Scientist: The starting design is a nanobody against small ribosomal subunit protein bS16 from Poriferisphaera corsica. How does it sit?

Target: MVRLRLTRMGRTHSPYYRICAMDSRSARDSRAIEYLGQYDPCNKDEEKQINVNVERAQYWISVGAQPSETVASILKKAGVDPTPGKKA

Starting nanobody: QVQLVETGGGLVQAGGSLRLSCATSGFTSSNSFMGWYRQAPGKERELVASINSYGETYYADSVKGRFTISRDNAKNTISLEMNSLKPDDTAVYYCNINPPGRRARSNWGQGTQVTVSS

Predicted starting complex, target first:
Amino acid sequence: MVRLRLTRMGRTHSPYYRICAMDSRSARDSRAIEYLGQYDPCNKDEEKQINVNVERAQYWISVGAQPSETVASILKKAGVDPTPGKKA
Amino acid sequence: QVQLVETGGGLVQAGGSLRLSCATSGFTSSNSFMGWYRQAPGKERELVASINSYGETYYADSVKGRFTISRDNAKNTISLEMNSLKPDDTAVYYCNINPPGRRARSNWGQGTQVTVSS
């Protein structure tokens, strides 16, 4: 099963996040398959909070990847329907 | 209109090196999530390396330690230095840029062929 989730990056009180596709059934747990973008909720410019490769995110959604609640919200803001299995 | 032009591909023997470059126009590279993907015949396009707006890099496990992505914001270019090339690295390599914001579109170059002979 592939999941789309955030991994924390950055400084302790100024974090940002990677948006990742990950295989949750890997023997090594949380092995990243693809880095899809970044999310910076601390950025004062709302337009700069989200950078995502929307085409690759849509691909993973179309093959049934399961986004976390936060990633689903990010994808909606970027114009991607986060429903697992949804075709573009 | 955004344009992405890849250069530096070619034929090289295993163990050799190549440096790919991607010139962008119409974007500010410093605020974008950028990367290199590759696609071999009959396979899905896969991420090779990326660099985000904070300068953080990511590498696929298959290329880690051999490939280096870099960005020159003054020239709006990204590069991929490829060392210790293997036949399995043979693919068309694509430059990718993703600007920030809502409804931002993913942008791709036309690709440059890299062929590694044994």

Colleague: The structures and binding effects here all come from computation, not from experiment. Residues are numbered sequentially along each chain, without an antibody numbering scheme.

The nanobody's CDR2 lies against the target's strand residues Tyr16, Arg18, Tyr35 and Gln38. CDR1 touches target residues 35 to 37 and Asn51, while CDR3 follows the stretch from Glu47 to Asn53 and reaches Lys77. The framework takes part too, meeting the target's Glu34, Glu55 and Arg56. This design is our baseline until a trial improves on it.

Scientist: Do Phe33His and Arg102Asn together cost us anything in binding?

Colleague: Yes, the predicted loss is large, with no reliable pose. The binder's Phe33 in CDR1 rests on the target's Tyr35, Leu36 and Gly37, and its Arg102 in CDR3 leans on Lys77. Histidine is more polar than phenylalanine and asparagine is shorter than arginine, so either could weaken that packing.

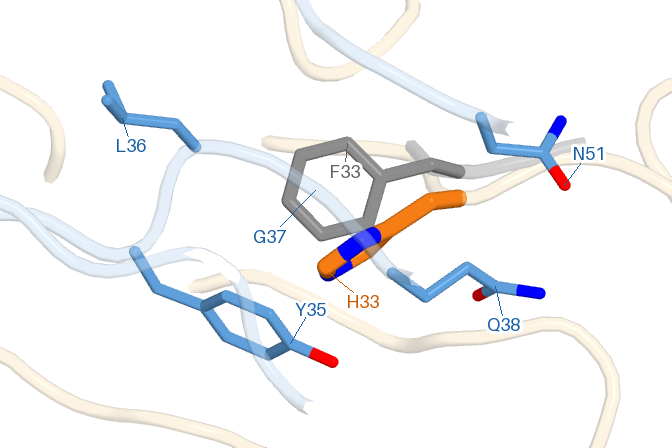
Phe33His overlaid on the earlier pose near target Tyr35, Leu36 and Gly37, with the old side chain gray, the new one orange and target residues blue. Here and below, any dashes link polar atoms that lie close in one sampled model; only those that persist from model to model count as bonds in the text.

Scientist: Explain what Glu56Phe with Ala104Met does to binding.

Colleague: The pair severely impairs predicted binding, and no dependable pose emerges. The binder's Glu56 in CDR2 hydrogen-bonds to target Tyr16 and forms a salt bridge with Arg18, which phenylalanine cannot do. Its Ala104 in CDR3 only grazes target Val54. I suspect the lost glutamate, but the effects aren't separated.

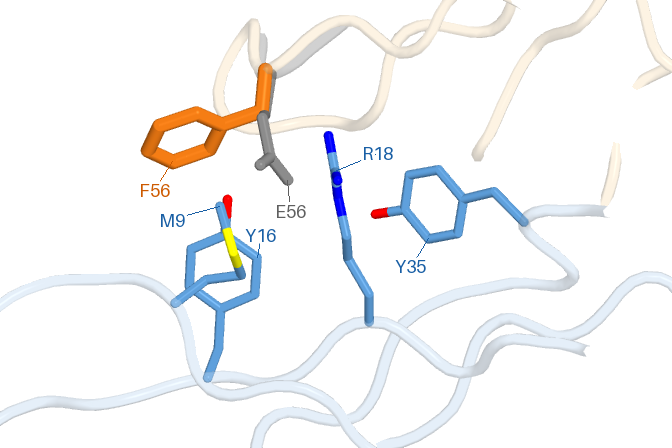
Glu56Phe overlaid on the earlier pose near target Tyr16 and Arg18.

Scientist: Suppose Ser53Ala, Tyr58Arg and Arg102Asp were introduced. What would happen?

Colleague: Binding would probably weaken greatly, as the complex cannot be placed with confidence. Alanine lacks the hydroxyl that binder Ser53 offers to target Gln38. Arginine replaces a ring lying on target Tyr35 and brings positive charge near Arg18, while aspartate shortens the side chain resting on Lys77. Any of these might contribute.

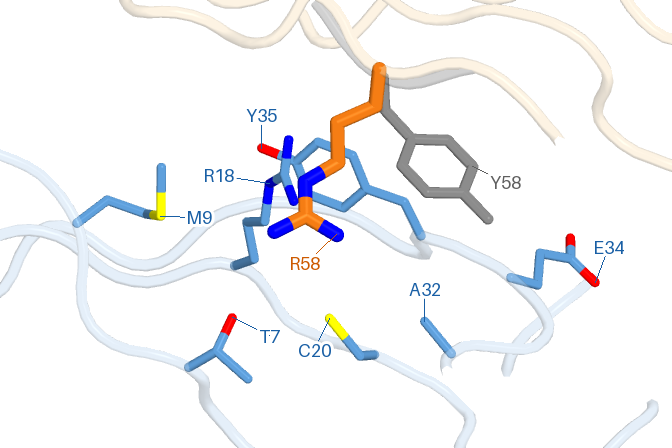
Tyr58Arg overlaid on the earlier pose near target Arg18, Glu34 and Tyr35.

Scientist: Would you keep the Tyr54His variant or drop it?

Colleague: Either way; predicted binding hardly shifts, so the baseline stays. The binder's Tyr54 in CDR2 touches target Tyr16, Gln38 and Asp40, and hydrogen-bonds to Asp40. Histidine retains only the Tyr16 contact. Elsewhere, binder Glu44 meets target Tyr59 and binder Pro100 meets Lys48, which may compensate.

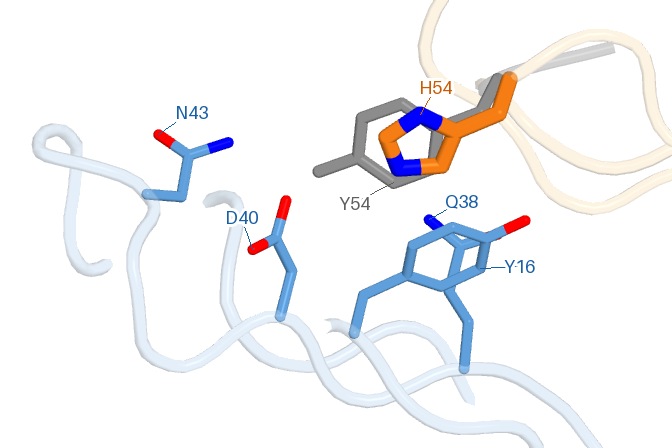
Tyr54His near target Tyr16, Gln38 and Asp40.

Scientist: Does Glu56Thr cost us any binding?

Colleague: Yes, a great deal in the prediction, which finds no convincing pose. This mutation stands alone, so the position itself matters. Threonine is short and neutral, and presumably cannot replace glutamate's reach and charge beside the target's Tyr16 and Arg18.

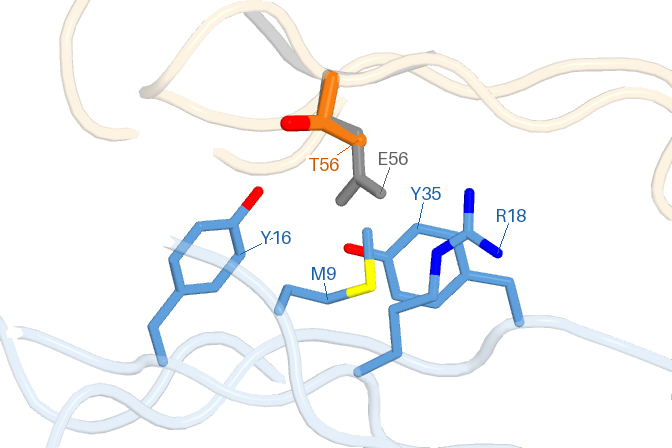
Glu56Thr overlaid on the earlier pose near target Tyr16 and Arg18.

Scientist: Explain the effect of Asn31Asp, Ser53Asn and Tyr58Trp together.

Colleague: They enhance predicted binding, and all three enter the baseline. In CDR1, position 31 trades a backbone hydrogen bond with target Asn51 for a salt bridge with Lys48. The binder's new Asn53 still hydrogen-bonds to target Gln38. Where Tyr58 lay only on target Tyr35, the broader tryptophan also covers Arg18, Ala32, Ile33 and Glu34.

Nearby, binder Asn52 switches a hydrogen bond from target Tyr35 to Gln38, and framework Arg45 gains a backbone bond to target Arg56. The charge pairing and wider ring both look useful, but the credit belongs to the set.

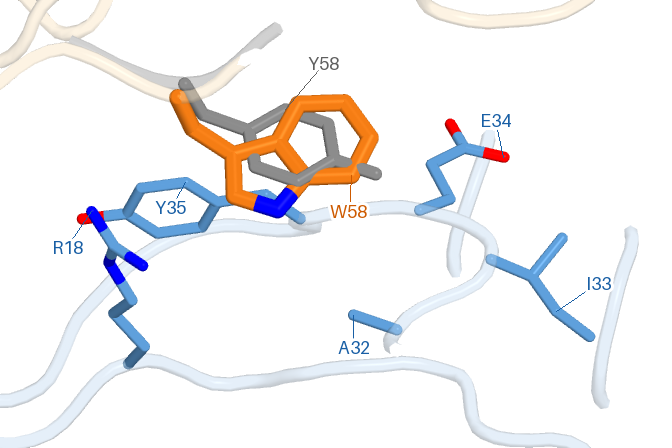
Tyr58Trp near target Arg18, Ala32, Ile33, Glu34 and Tyr35.

Scientist: What would happen if we introduced Asn52Tyr and Asn98His?

Colleague: Binding would likely fall sharply, and the pose becomes uncertain. The binder's Asn52 in CDR2 hydrogen-bonds to target Tyr16 and Gln38. Its Asn98 in CDR3 makes a backbone bond to target Asn51 and rests against target Asn53. Rings may be too bulky for one or both of these polar sites.

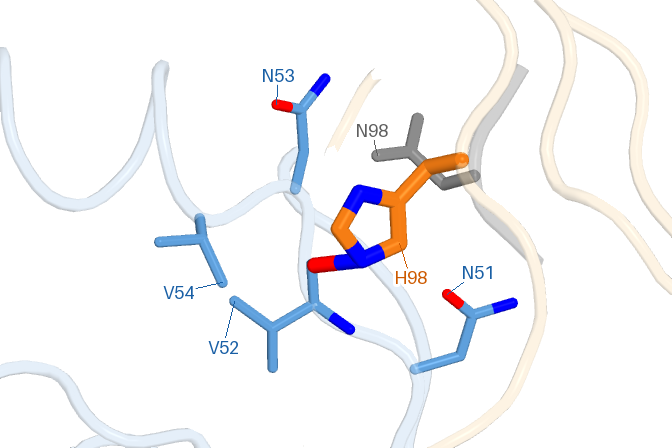
Asn98His near target Asn51, Val52 and Asn53.

Scientist: Would you keep or drop Glu56Lys with Ser106His?

Colleague: Drop it; predicted binding suffers badly, without a trustworthy pose. The binder's Glu56 now touches and hydrogen-bonds to target Tyr16, and lysine would put a like charge near Arg18. Its Ser106 in CDR3 only brushes target Asn53 and Glu55. Given the threonine result, losing the glutamate could be enough, though histidine may add to the damage.

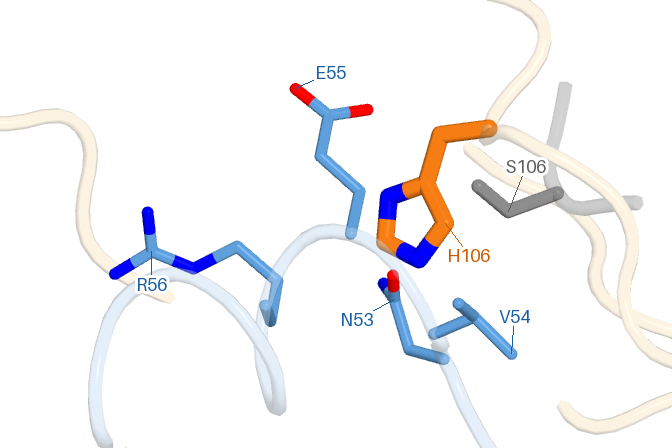
Ser106His overlaid on the earlier pose near target Asn53 and Glu55.

Scientist: Do Phe33Tyr, Tyr54Leu and Pro100Glu cost us anything?

Colleague: Yes, predicted binding drops steeply and no pose is well supported. Tyrosine adds a hydroxyl where binder Phe33 meets target Tyr35 and Gly37. Leucine removes the ring against target Tyr16 and the hydrogen bond to Asp40. Glutamate might seem suited to the target's Lys48, but it replaces a rigid CDR3 proline resting on Lys48 and Asn51. The culprit is unclear.

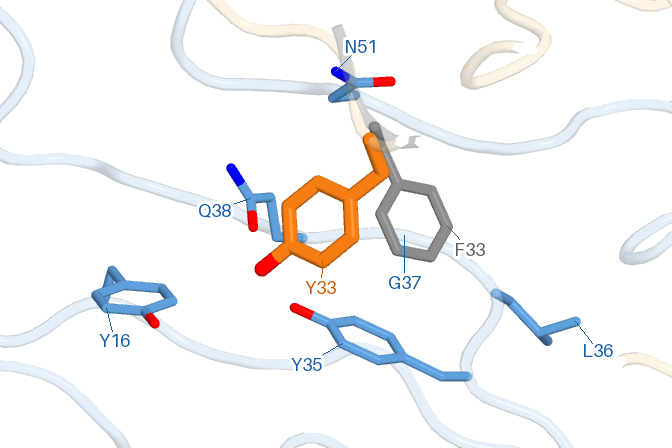
Phe33Tyr overlaid on the earlier pose near target Tyr35 and Gly37.

Scientist: Explain what Asn98Asp and Pro100Ile do.

Colleague: They strongly impair modelled binding, leaving the placement unresolved. Aspartate keeps asparagine's size but brings a charge against the target's Asn51 and Asn53. Isoleucine could still pack on target Lys48, but lacks proline's hold on the backbone. Either might unsettle CDR3.

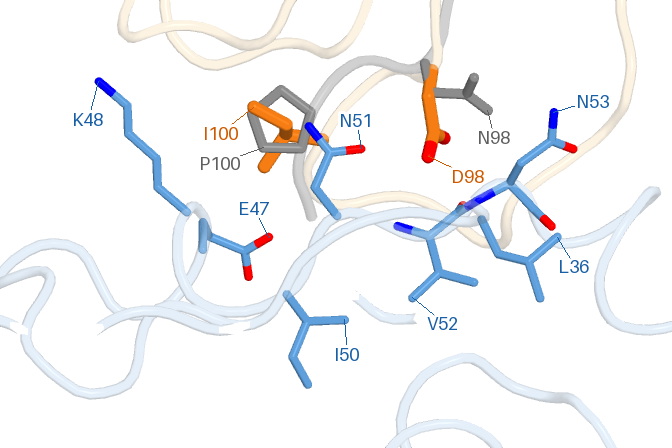
Pro100Ile and Asn98Asp overlaid on the earlier pose near target Lys48, Asn51 and Asn53.

Scientist: Suppose we introduced Tyr54Ser, Trp58Tyr and Ser106Leu. What then?

Colleague: Binding would probably be much weaker, with no credible pose. Serine is likely too short to reach target Tyr16 and Asp40 as tyrosine does. Restoring Tyr58 shrinks the ring covering target Arg18 and residues 32 to 35, and leucine adds bulk beside target Asn53 and Glu55. The starting design binds with Tyr58 in the model, so that reversal may not be the whole explanation.

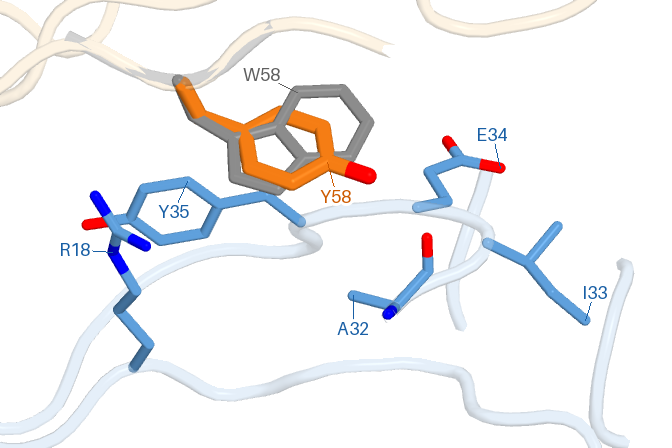
Trp58Tyr overlaid on the earlier pose near target Arg18, Ala32 and Tyr35.

Scientist: Would you keep the variant with Phe33Arg and Gly101His?

Colleague: Drop it; predicted binding suffers, and the nanobody sits differently. Arginine still touches target Tyr35, but leaves Gly37 and hydrogen-bonds to the backbone of target Ala32 and Ile33. The binder's Gly101 pairs backbone to backbone with target Glu47 and Ile50, whereas histidine lands on Met9. That close pairing may need glycine, although arginine could also drive the move.

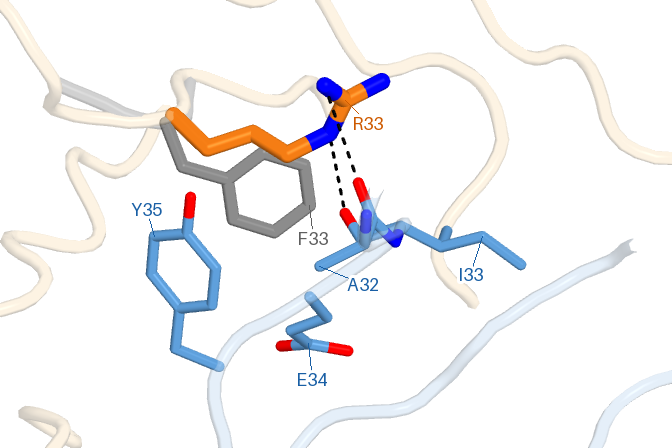
Phe33Arg near target Ala32, Ile33 and Tyr35, with the old binder overlaid on the new pose.

Scientist: Does Arg102Tyr cost us any binding?

Colleague: No, it gains predicted binding and joins the baseline. By now the binder's Arg102 only skims target Glu47, Lys77 and Ala78. Tyrosine settles against target Ile50, Ile74, Lys77 and Ala78, a largely nonpolar patch that probably suits a ring better than a positive charge. Contact with target Asn51 also passes from binder Pro100 to Phe33. This gain traces to a single mutation.

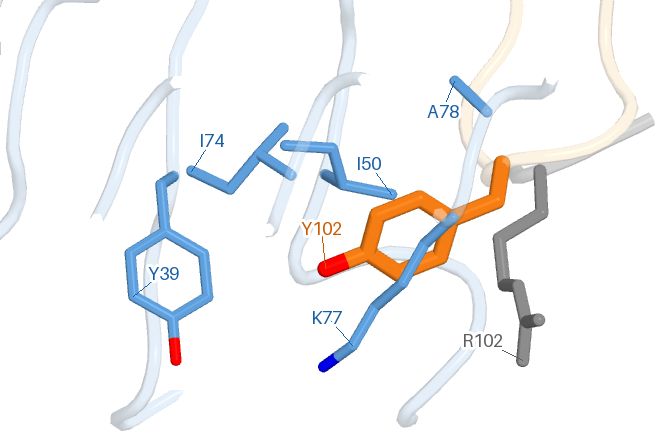
Arg102Tyr near target Ile50, Ile74, Lys77 and Ala78.

Scientist: Explain what Pro100Asn does to binding.

Colleague: It greatly impairs predicted binding, and no firm pose remains. The binder's Pro100 lies on target Lys48, immediately before Gly101 and Tyr102 in the loop. A flexible, polar asparagine may lose both that packing and the shape that positions those neighbors.

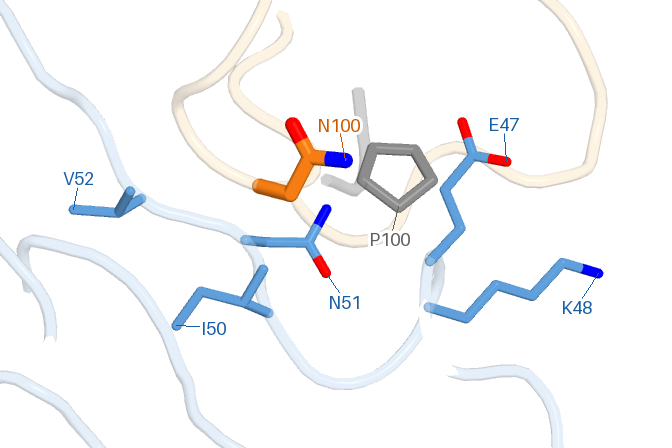
Pro100Asn overlaid on the earlier pose near target Glu47, Lys48 and Ile50.

Scientist: And if Pro100Val were introduced?

Colleague: Binding would probably weaken, though less than with asparagine. Valine preserves the packing on target Lys48. However, binder Asp31 loses a backbone hydrogen bond to target Asn51, and Phe33 loses touch with Leu36 and Asn51. I infer that a nonpolar side chain does part of proline's job, with its rigidity supplying the rest.

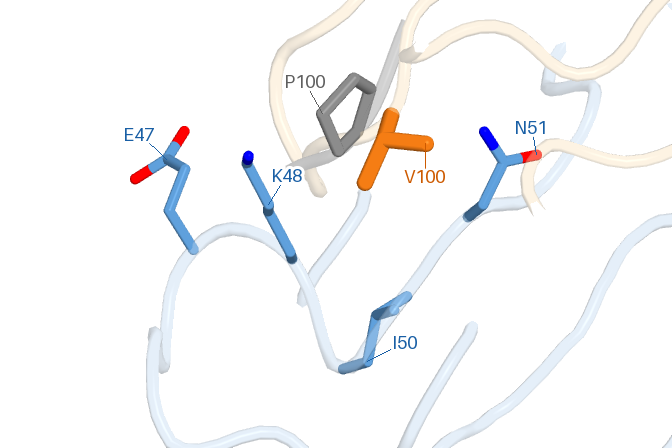
Pro100Val near target Lys48 and Asn51.

Scientist: Would you keep or drop Phe33Ile with Asn52Asp?

Colleague: Keep it; predicted binding improves, making this the baseline. The binder's Ile33 retains target Tyr35, Gly37 and Asn51, and exchanges Leu36 for Gln38, so a ring isn't required here. Its Asp52 keeps the hydrogen bond to target Tyr16 but lets go of Gln38.

Elsewhere, binder Asp31 packs against target Lys48, Asn98 gains a hydrogen bond to Asn51, and Glu56 moves onto Met9. Some hydrogen bonds vanish, including binder Glu56 to target Tyr16 and binder Tyr37 to target Asn53. The branched side chain may fit better, but neither mutation is tested alone.

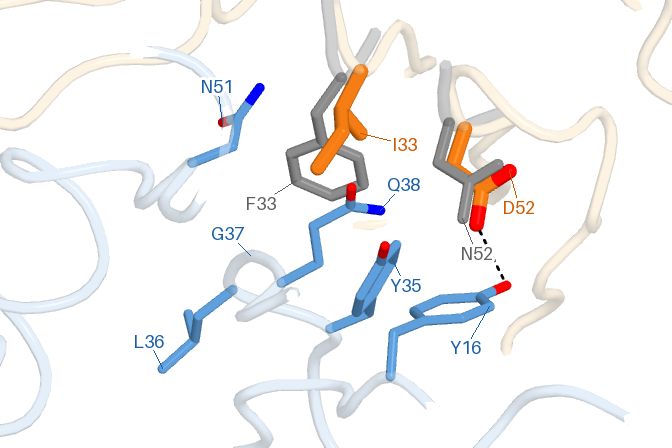
Phe33Ile and Asn52Asp near target Tyr16, Tyr35, Gly37, Gln38 and Asn51.

Scientist: Do Asn96Trp, Tyr102Asp and Ser106Leu cost us anything?

Colleague: Yes, the predicted loss is large. The binder's Asn96 and Ser106 both hydrogen-bond to target Asn53. Tryptophan merely grazes it, and leucine rests on target Glu55 instead. Aspartate at 102 finds no lasting contact, vacating the nonpolar patch, and binder Arg105 loses target Val54 and Ala78. Binder Tyr37 regains its bond to target Asn53, but that apparently cannot offset a loosened CDR3.

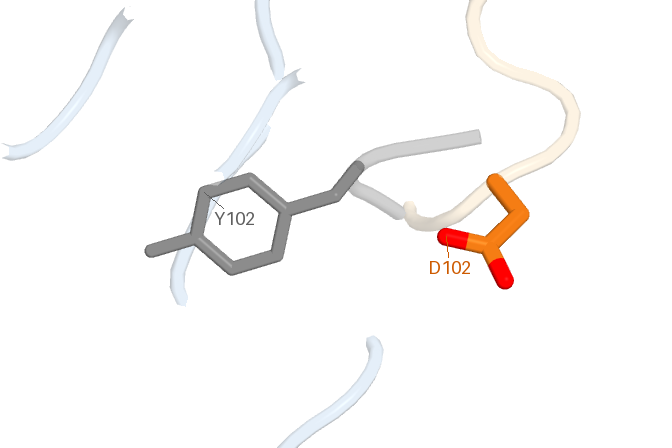
Tyr102Asp with the old binder overlaid on the new pose and no target residue close enough to draw.

Scientist: Which design comes out best overall?

Colleague: The one carrying Asn31Asp, Phe33Ile, Asn52Asp, Ser53Asn, Tyr58Trp and Arg102Tyr. Its predicted binding is far better than the start's, with a confidently modelled interface.

Final nanobody: QVQLVETGGGLVQAGGSLRLSCATSGFTSSDSIMGWYRQAPGKERELVASIDNYGETWYADSVKGRFTISRDNAKNTISLEMNSLKPDDTAVYYCNINPPGYRARSNWGQGTQVTVSS

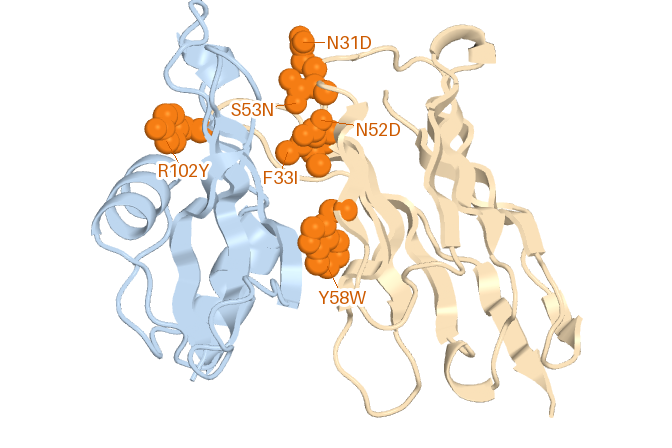
The whole final complex, with the target pale blue, the binder pale orange and side chains that differ from the start as orange spheres.

Scientist: So what does this target want from a binder?

Colleague: The predictions favor nonpolar packing surrounded by compact polar residues. The clearest case is the binder's Tyr102 on the target's Ile50, Ile74, Lys77 and Ala78. Supported only as parts of combinations are a broad Trp58 over target Arg18 and Tyr35, a branched Ile33 against Tyr35 and Gly37, and an acidic Asp31 beside Lys48.

In CDR2, they favor small hydrogen-bonding residues at 52 and 53, facing target Tyr16 and Gln38, and tyrosine or histidine at 54. Glu56 is worth retaining, although its final contact with target Met9 doesn't explain why. In CDR3, they favor Pro100 and Gly101 against target residues 47 to 50, with Asn96, Asn98 and Ser106 around target Asn53. The framework contacts with target Glu34, Glu55 and Arg56 are never varied.

Above all, the predictions argue against replacing Glu56 or Pro100. More tentatively, since these mutations come in groups, they disfavor polar side chains at 33, bulk at 52, 96, 98, 101 or 106, and short polar residues at 102.